A nanobody against 5-carboxymethyl-2-hydroxymuconate isomerase

The surface this nanobody covers is made of two helical stretches and adjoining loop residues, with acidic side chains scattered among small and hydrophobic ones. It belongs to the 5-carboxymethyl-2-hydroxymuconate isomerase of an Actinomycetes bacterium. All the structures and binding outcomes here come from computation, and none has been measured.

Target: MPHLTLEYTTNLVDFDVASALRRINQTVIDSGLFDEGDVKSRAVPLKEFLVGIKSEGRTFLHLTVAMSARGQGPESDMAKALGEVLVEALGSRRSYCTQACVEIVHVNTSTYVKRVLDRANV

Starting nanobody: EVQLVESGGGLVQAGGSLRLSCAASGSISRFFVMGWYRQAPGKQRVVVASIFSSGSINYSNSVKGRFTISRDNAKNTVYLQMNSLKPEDTAVYYCWLFRLFVGKYWGQGTQVTVSS

The two are predicted to dock like this:
């Protein structure tokens, strides 16, 4: 771990998801809190979504970072930096009001398993 | 462009102390984190300690309570005070800095050798 999930509403125009994931991963790696190969991110497009009770003119992103605890200070600093990364990835050409949210959640390491398998000879 | 210059490495007996310094020259605008990695012979480079621009600090479990990272903002310098040194602390110690949206920088490394 860490595991990052970027949920985003599909009404985001010209949002380059692949570029956003690269920038997110680079920021997490360069924080020094994790090894490069352990940082795993994914994007989930949200076709069905609602912000409040109004169905038009609203968009959001939610980045969840599931990780082992590193202390509130470093975690807060990383969440703030990732918030800046989301804003930069959205650019200045937004059609709708956009909420960019970052949340850190802690993984219970006693119930987390990772196995690393090398490439098979083929 | 940023250059990192480490100093303070050397040979020390187990139980001894050393203080590493890393001075950053050039622009550190949008500085996010500075710190120390180490690489023991035959092993991967691993984090030792980090200090964020906010002043928040992270230590690896292997050095908690023995090492202290600090920063002199006026000199753009980060320090690593290493106390109660053990033979397993023997490694090349690398200073490192990350500037958000700009890039990551490494020092040349300084050798720390802890003898019994």
């Amino acid at each position: 771990m860490p595991h990052l999930t970027l949920e985003y509403t599909t009404n985001l125009v010209d949002f380059d998801v692949a570029s956003a994931l690269r920038r997110i991963n680079q920021t997490v790696i360069d924080s020094g809190l994790f090894d490069e190969g352990d940082v795993k991110s994914r994007a989930v497009p949200l076709k069905e979504f609602l912000v409040g009770i109004k169905s038009e003119g609203r968009t959001f992103l939610h980045l969840t970072v599931a990780m082992s605890a590193r202390g509130q200070g470093p975690e807060s600093d990383m969440a703030k930096a990732l918030g800046e990364v989301l804003v930069e990835a959205l650019g200045s050409r937004r059609s709708y009001c956009t909420q960019a949210c970052v949340e850190i959640v802690h993984v219970n390491t006693s119930t987390y398993v990772k196995r690393v398998l090398d490439r098979a000879n083929v | 462009e940023v250059q990192l210059v480490e100093s303070g490495g050397g040979l020390v007996q187990a139980g001894g102390s050393l203080r590493l310094s890393c001075a950053a020259s050039g622009s550190i605008s949008r500085f996010f984190v500075m710190g120390w990695y180490r690489q023991a012979p035959g092993k991967q480079r691993v984090v030792v300690a980090s200090i964020f621009s906010s002043g928040s600090i992270n230590y690896s479990n292997s050095v908690k309570g023995r090492f202290t990272i600090s920063r002199d903002n006026a000199k753009n310098t980060v320090y690593l005070q290493m106390n109660s040194l053990k033979p397993e602390d023997t490694a090349v110690y690398y200073c490192w800095l990350f500037r958000l949206f700009v890039g990551k920088y490494w020092g040349q490394g300084t050798q720390v050798t802890v003898s019994s």

Numbering runs sequentially along each chain and follows no antibody scheme. A script chooses the mutations, and each variant is built on the running best and compared with it.

Variant 1. The mutation p.Trp96Ser removes a CDR3 indole that lies against target Asp30, Ser31 and Gly32. As far as predicted binding goes, it is beneficial, and it is carried forward. Ser96 makes no lasting contact with the target, so the contacts do not explain the gain; perhaps tryptophan is too bulky here.

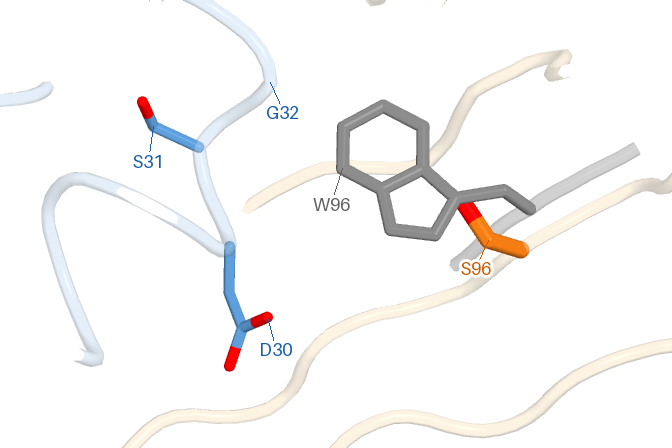
The p.Trp96Ser site, with the old side chain in gray, the new one in orange, and target Asp30, Ser31 and Gly32 in blue. Throughout, dashed lines are the polar contacts of just the one model drawn; some don't hold up in repeat predictions, and the text doesn't count them.

Variant 2. Also in CDR3, p.Phe98Arg replaces a ring resting on target Thr27 and Asp30. Owing to this mutation, the modelled complex weakens, and Phe98 stays. Arg98 forms a salt bridge with target Asp30 but leaves Thr27. Binder Phe32 trades target Asp77 for Thr27, and binder Val33 loses target Ser31. The ion pair apparently does not repay the lost aromatic packing.

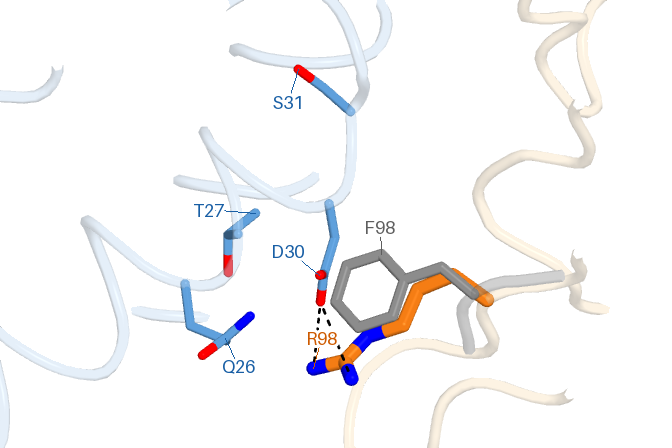
The p.Phe98Arg site with target Gln26, Thr27, Asp30 and Ser31.

Variant 3. In p.Phe52His/p.Leu100Tyr, the original CDR2 phenylalanine touches target Ser31, Leu33, Pro74 and Asp77, and the CDR3 leucine touches target Ala81 and Glu84. By prediction, the pair leaves the nanobody binding far less tightly, and it is dropped. The pose shifts: His52 hydrogen-bonds to target Asp77 but gives up Ser31 and Leu33, while Tyr100 lies on target Thr27, Asp77, Met78 and Ala81. Binder Phe32 loses target Ser31 and Ala81. Either mutation could be disturbing the central packing.

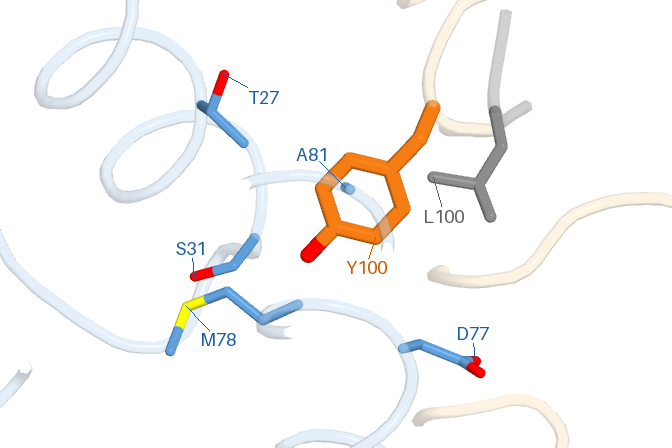
The p.Leu100Tyr site, with the old binder laid onto the new pose, and target Thr27, Ser31, Asp77, Met78 and Ala81.

Variant 4. Within CDR2, p.Ser53Arg/p.Asn58Tyr changes a serine with no steady partner and an asparagine that touches target Leu33. The computed verdict is beneficial, and both mutations join the running best. Arg53 makes a salt bridge to target Glu84, and Tyr58 spans target Leu33 and Arg70. Charge pairing and broader cover of the loops are both plausible reasons, and their shares cannot be separated.

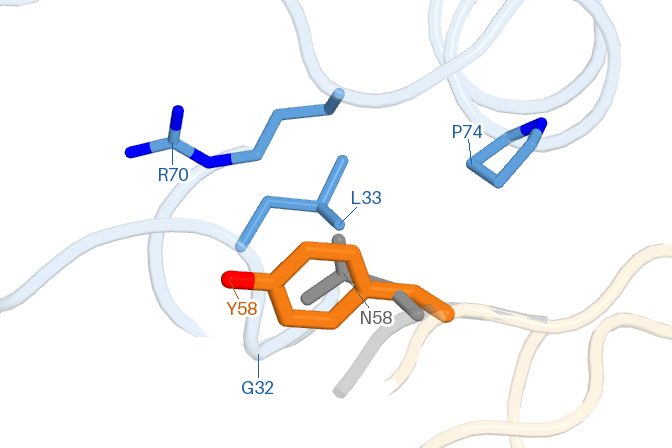
The p.Asn58Tyr site with target Gly32, Leu33, Arg70 and Pro74.

Variant 5. With p.Phe101Gly, a CDR3 ring lying across target Glu84, Val85 and Glu88 becomes glycine. For predicted binding this is detrimental, and Phe101 is retained. Gly101 has no persistent contact and nothing new forms elsewhere, so in this background the lost packing seems to go uncompensated.

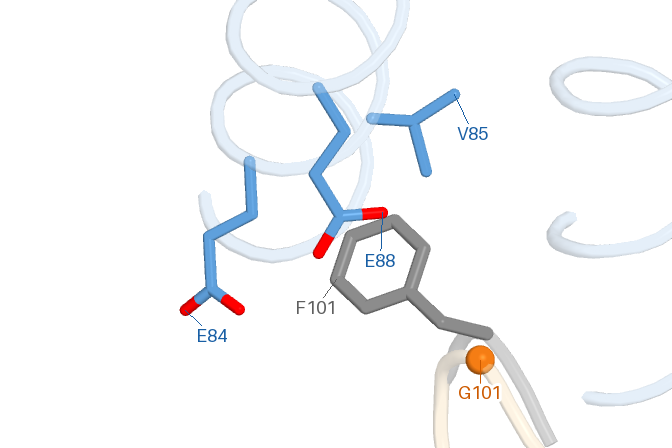
The p.Phe101Gly site with target Glu84, Val85 and Glu88.

Variant 6. The pair p.Ser56Thr/p.Lys104Arg alters a CDR2 serine that sits on target Gly73 and Pro74 and hydrogen-bonds to Asp77, and a CDR3 lysine that engages the carboxylate and backbone of target Asp30. With these mutations the modelled complex weakens greatly, and neither is kept. Arg104 reproduces the lysine's contacts. Thr56 holds target Gly73 and Asp77 but loses Pro74, and framework Val47 comes away from target Gly32. The extra methyl may fit poorly, although such modest changes hardly explain so large an effect.

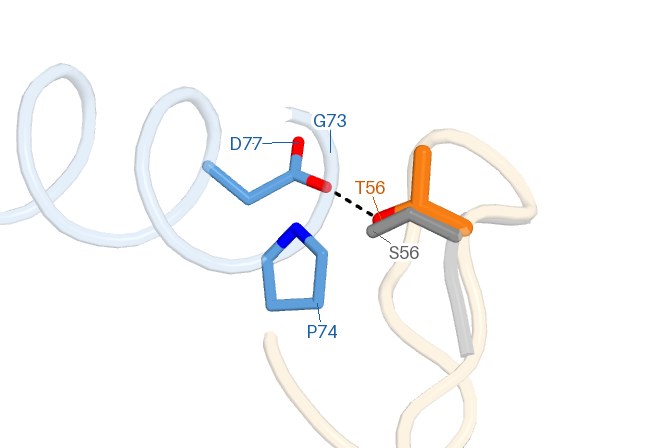
The p.Ser56Thr site with target Gly73, Pro74 and Asp77.

Variant 7. In p.Phe31Val/p.Ser96Gln, neither original residue, in CDR1 or CDR3, is in steady contact with the target. The pair is expected to leave the nanobody binding more tightly, and it becomes part of the running best. Val31 still has no steady partner, and Gln96 only grazes target Asp30. Binder Ser50 gains a hydrogen bond to the backbone of target Ser31, and the backbone of binder Ser54 gains one to target Asp77. Meanwhile binder Val33 loosens from target Ser31, and binder Lys104 loses its bond to the backbone of target Asp30. The benefit may be indirect, through a better seated CDR2, and could come from either mutation.

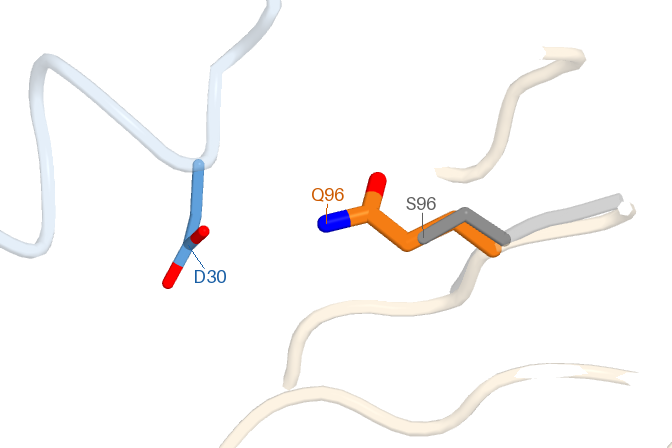
The p.Ser96Gln site with target Asp30.

Variant 8. Next, p.Arg53Trp/p.Tyr58Glu replaces the arginine paired with target Glu84 and the tyrosine on target Leu33 and Arg70. The predicted verdict is strongly detrimental, so the running best stands. Trp53 merely brushes target Asp77 and Lys80. Glu58 keeps target Leu33 but makes no salt bridge with Arg70, despite the opposite charge. The hydrogen bonds gained in variant 7 disappear, as does the contact of binder Val47. Losing the ion pair and the tyrosine ring together probably unsettles CDR2.

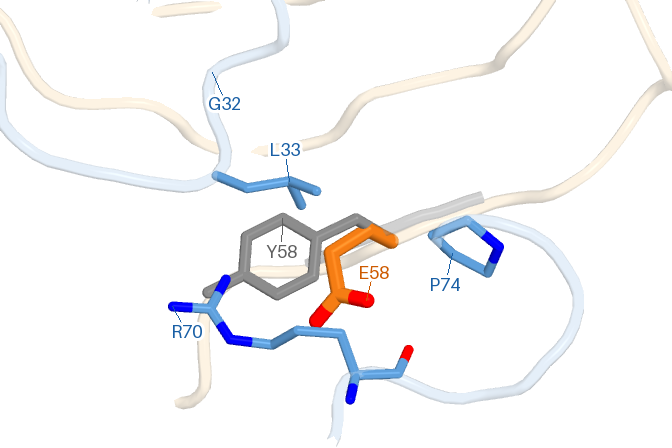
The p.Tyr58Glu site with target Gly32, Leu33, Arg70 and Pro74.

Variant 9. The mutations p.Ser54Asn/p.Leu100Asn change a CDR2 serine that bonds to target Asp77 through both side chain and backbone, and the leucine on target Ala81 and Glu84. As far as modelled binding goes, they are severely detrimental and are discarded. No reliable pose emerges, so there are no new contacts to read. Disrupted hydrogen bonding or a polar amide in place of the leucine could be responsible.

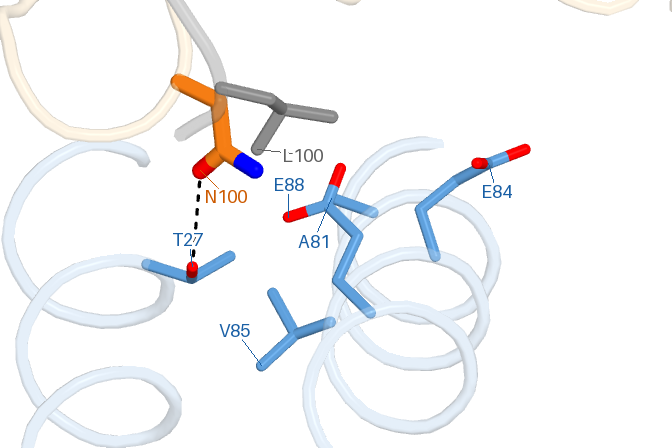
The p.Leu100Asn site with target Thr27, Ala81, Glu84, Val85 and Glu88.

Variant 10. On its own, p.Ser56Tyr replaces the serine that lies on target Gly73 and Pro74, hydrogen-bonding to the Gly73 backbone and to Asp77. Owing to this mutation, the predicted complex weakens sharply, and Ser56 stays. The nanobody can no longer be placed with confidence. A serine so close to the target backbone probably occupies a space too small for a phenol ring.

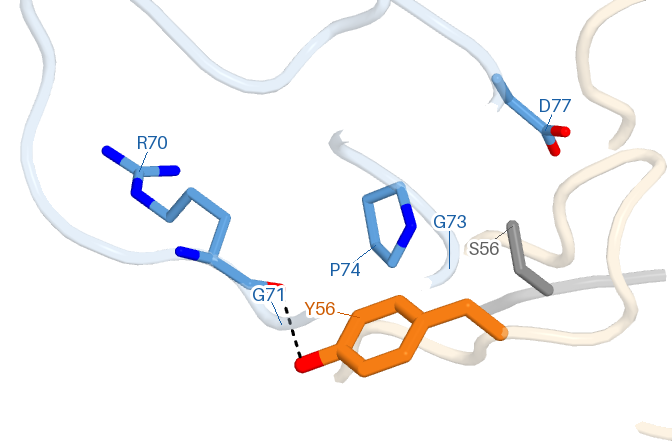
The p.Ser56Tyr site with target Arg70, Gly71, Gly73, Pro74 and Asp77.

Variant 11. In CDR3, p.Leu100Ile/p.Phe101Gly changes neighbours that together cover target Ala81, Glu84, Val85 and Glu88. The prediction leaves the nanobody binding about as tightly, and the running best is unchanged. Ile100 keeps the leucine's contacts, as suits a similar aliphatic side chain, while Gly101 just skims target Glu88. Binder Arg30 in CDR1 gains salt bridges to target Glu84 and Glu88, though their contribution is not isolated.

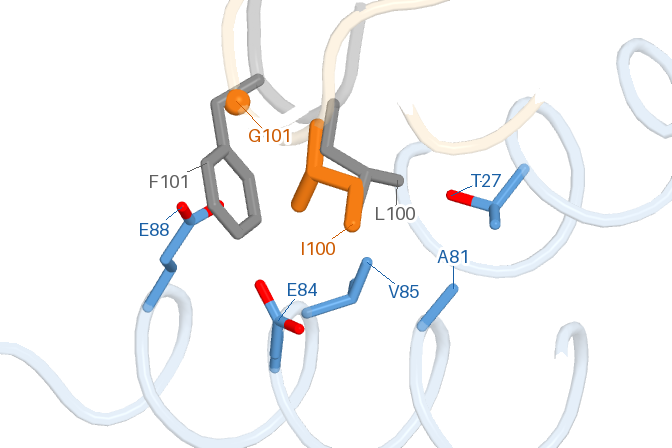
The p.Leu100Ile/p.Phe101Gly sites with target Thr27, Ala81, Glu84, Val85 and Glu88.

Variant 12. The pair p.Arg30Asn/p.Phe101Gly changes binder Arg30, which has no steady contact in the running best, along with the ring on target Glu84, Val85 and Glu88. The computed verdict is inconsequential, and the pair is not adopted. Asn30 lightly touches target Glu84, and Gly101 does the same with target Glu88. In this background, then, the ring seems dispensable even without salt bridges from binder Arg30.

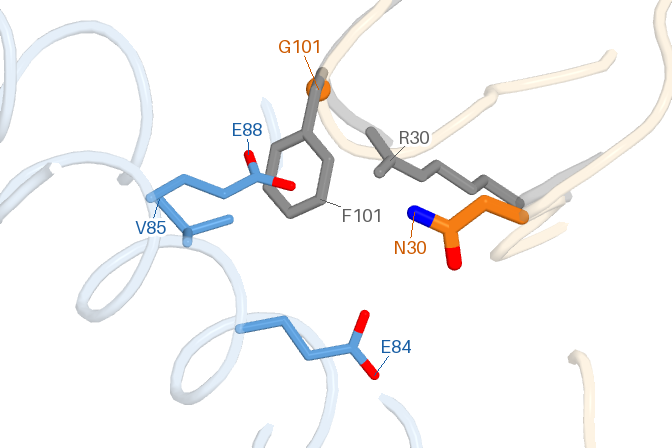
The p.Arg30Asn/p.Phe101Gly sites with target Glu84, Val85 and Glu88.

Variant 13. In CDR2, p.Ser56Arg/p.Ile57Leu replaces the serine bonded to target Gly73 and Asp77 and an isoleucine that grazes target Pro74. For predicted binding the pair is highly detrimental, and it is set aside. The nanobody takes a different pose. Arg56 touches target Glu88, bonds to the backbone of target Ala89 and sits near the like charge of target Arg23, while Leu57 brushes target Gly91 and Ser92. Crowding at binder position 56 would fit the other variants there, though Leu57 may contribute.

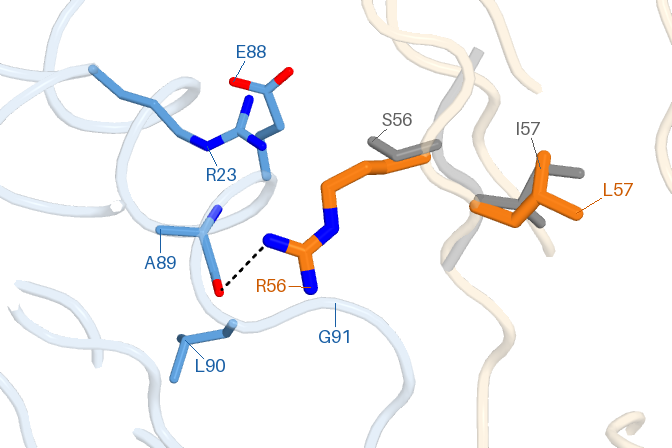
The p.Ser56Arg/p.Ile57Leu sites, with the old binder laid onto the new pose, and target Arg23, Glu88, Ala89, Leu90 and Gly91.

Variant 14. Here p.Phe101Gly is made alone on the present running best, again removing the ring from target Glu84, Val85 and Glu88. The modelled complex holds about as well as before, and the running best keeps Phe101. Gly101 skims target Glu88, binder Arg30 pairs with target Glu84 and Glu88, and binder Phe98 reaches target Gln26. The contrast with variant 5 suggests that p.Phe31Val/p.Ser96Gln makes the ring less necessary, for reasons the contacts do not fully reveal.

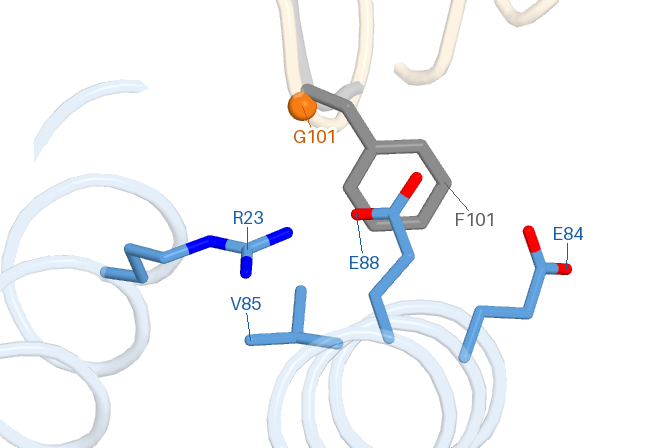
The p.Phe101Gly site with target Arg23, Glu84, Val85 and Glu88.

Variant 15. With p.Arg53Asn/p.Ser54Thr, the CDR2 partners of target Glu84 and Asp77 both change. The nanobody is predicted to bind less tightly, and the pair is dropped. Asn53 finds no stable partner. Thr54 touches and hydrogen-bonds to target Asp77 but lacks the serine's backbone bond. The cost may lie in that bond, in the missing salt bridge, or in both.

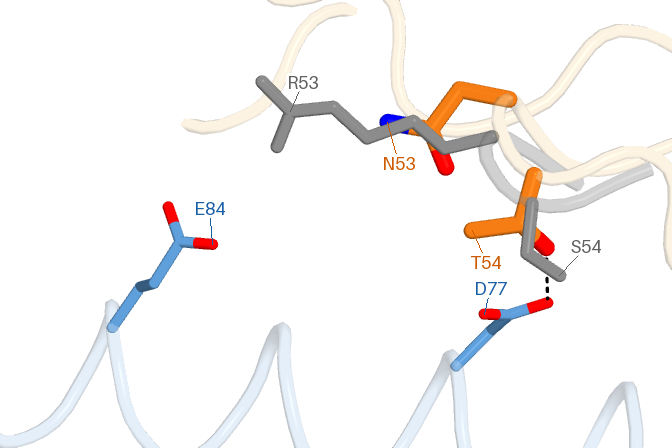
The p.Arg53Asn/p.Ser54Thr sites with target Asp77 and Glu84.

Variant 16. The mutations p.Val33Ile/p.Phe98Gly alter a CDR1 valine in glancing contact with target Asp30 and Ser31, and the ring on target Thr27 and Asp30. The computed verdict is detrimental, and neither is kept. Ile33 settles against target Ser31, but Gly98 has no steady contact. Binder Phe32 exchanges target Asp77 and Met78 for Asp30, and binder Ser54 loses its backbone bond. As in variant 2, replacing Phe98 coincides with altered Phe32 contacts, so the ring may help organise that packing, although Ile33 could also play a part.

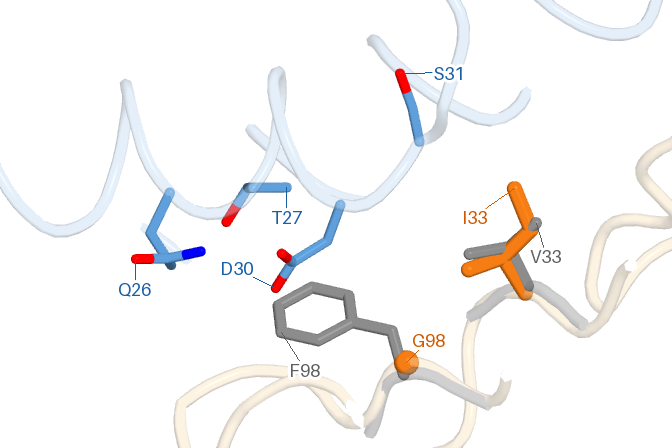
The p.Val33Ile/p.Phe98Gly sites with target Gln26, Thr27, Asp30 and Ser31.

The best design overall is variant 7, which differs from the start by p.Phe31Val/p.Ser53Arg/p.Asn58Tyr/p.Trp96Gln. It is predicted to bind far better than the starting nanobody, and its interface is modelled with confidence.

Final nanobody: EVQLVESGGGLVQAGGSLRLSCAASGSISRVFVMGWYRQAPGKQRVVVASIFRSGSIYYSNSVKGRFTISRDNAKNTVYLQMNSLKPEDTAVYYCQLFRLFVGKYWGQGTQVTVSS

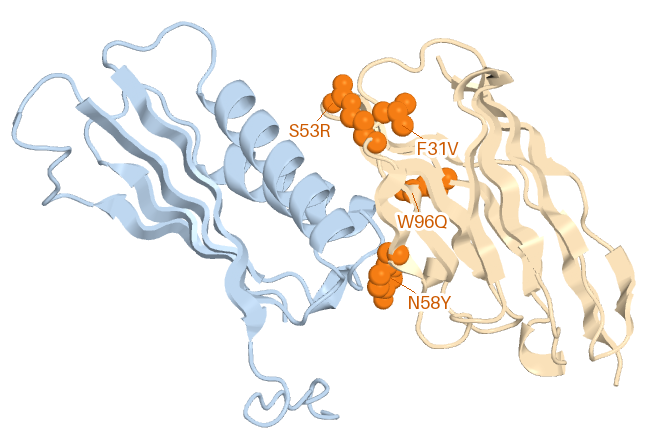
The whole final complex, with the target in pale blue, the binder in pale orange and the side chains that differ from the start as orange spheres.

The predictions favor a binder that lays aromatic rings on this target's helices and offers small hydroxyl side chains to its Asp77. Binder Phe32 and Phe52 bridge the two helical stretches, Phe98 covers target Thr27 and Asp30, and Ser54 and Ser56 supply the hydroxyls. Around this centre, the favored design has positive charges at binder positions 53 and 104, facing target Glu84 and Asp30, a tyrosine at 58 over target Leu33 and Arg70, and an aliphatic residue at 100 on target Ala81. Binder position 96 does better with a polar residue smaller than tryptophan, and the need for a ring at 101 depends on the background.

The predictions argue most consistently against enlarging binder Ser56, and also against giving up Phe98. Variants that replace binder Phe52, Arg53 or Ser54, or put tyrosine or asparagine at 100, likewise fare poorly in the models, though each of those changes is seen only alongside another mutation.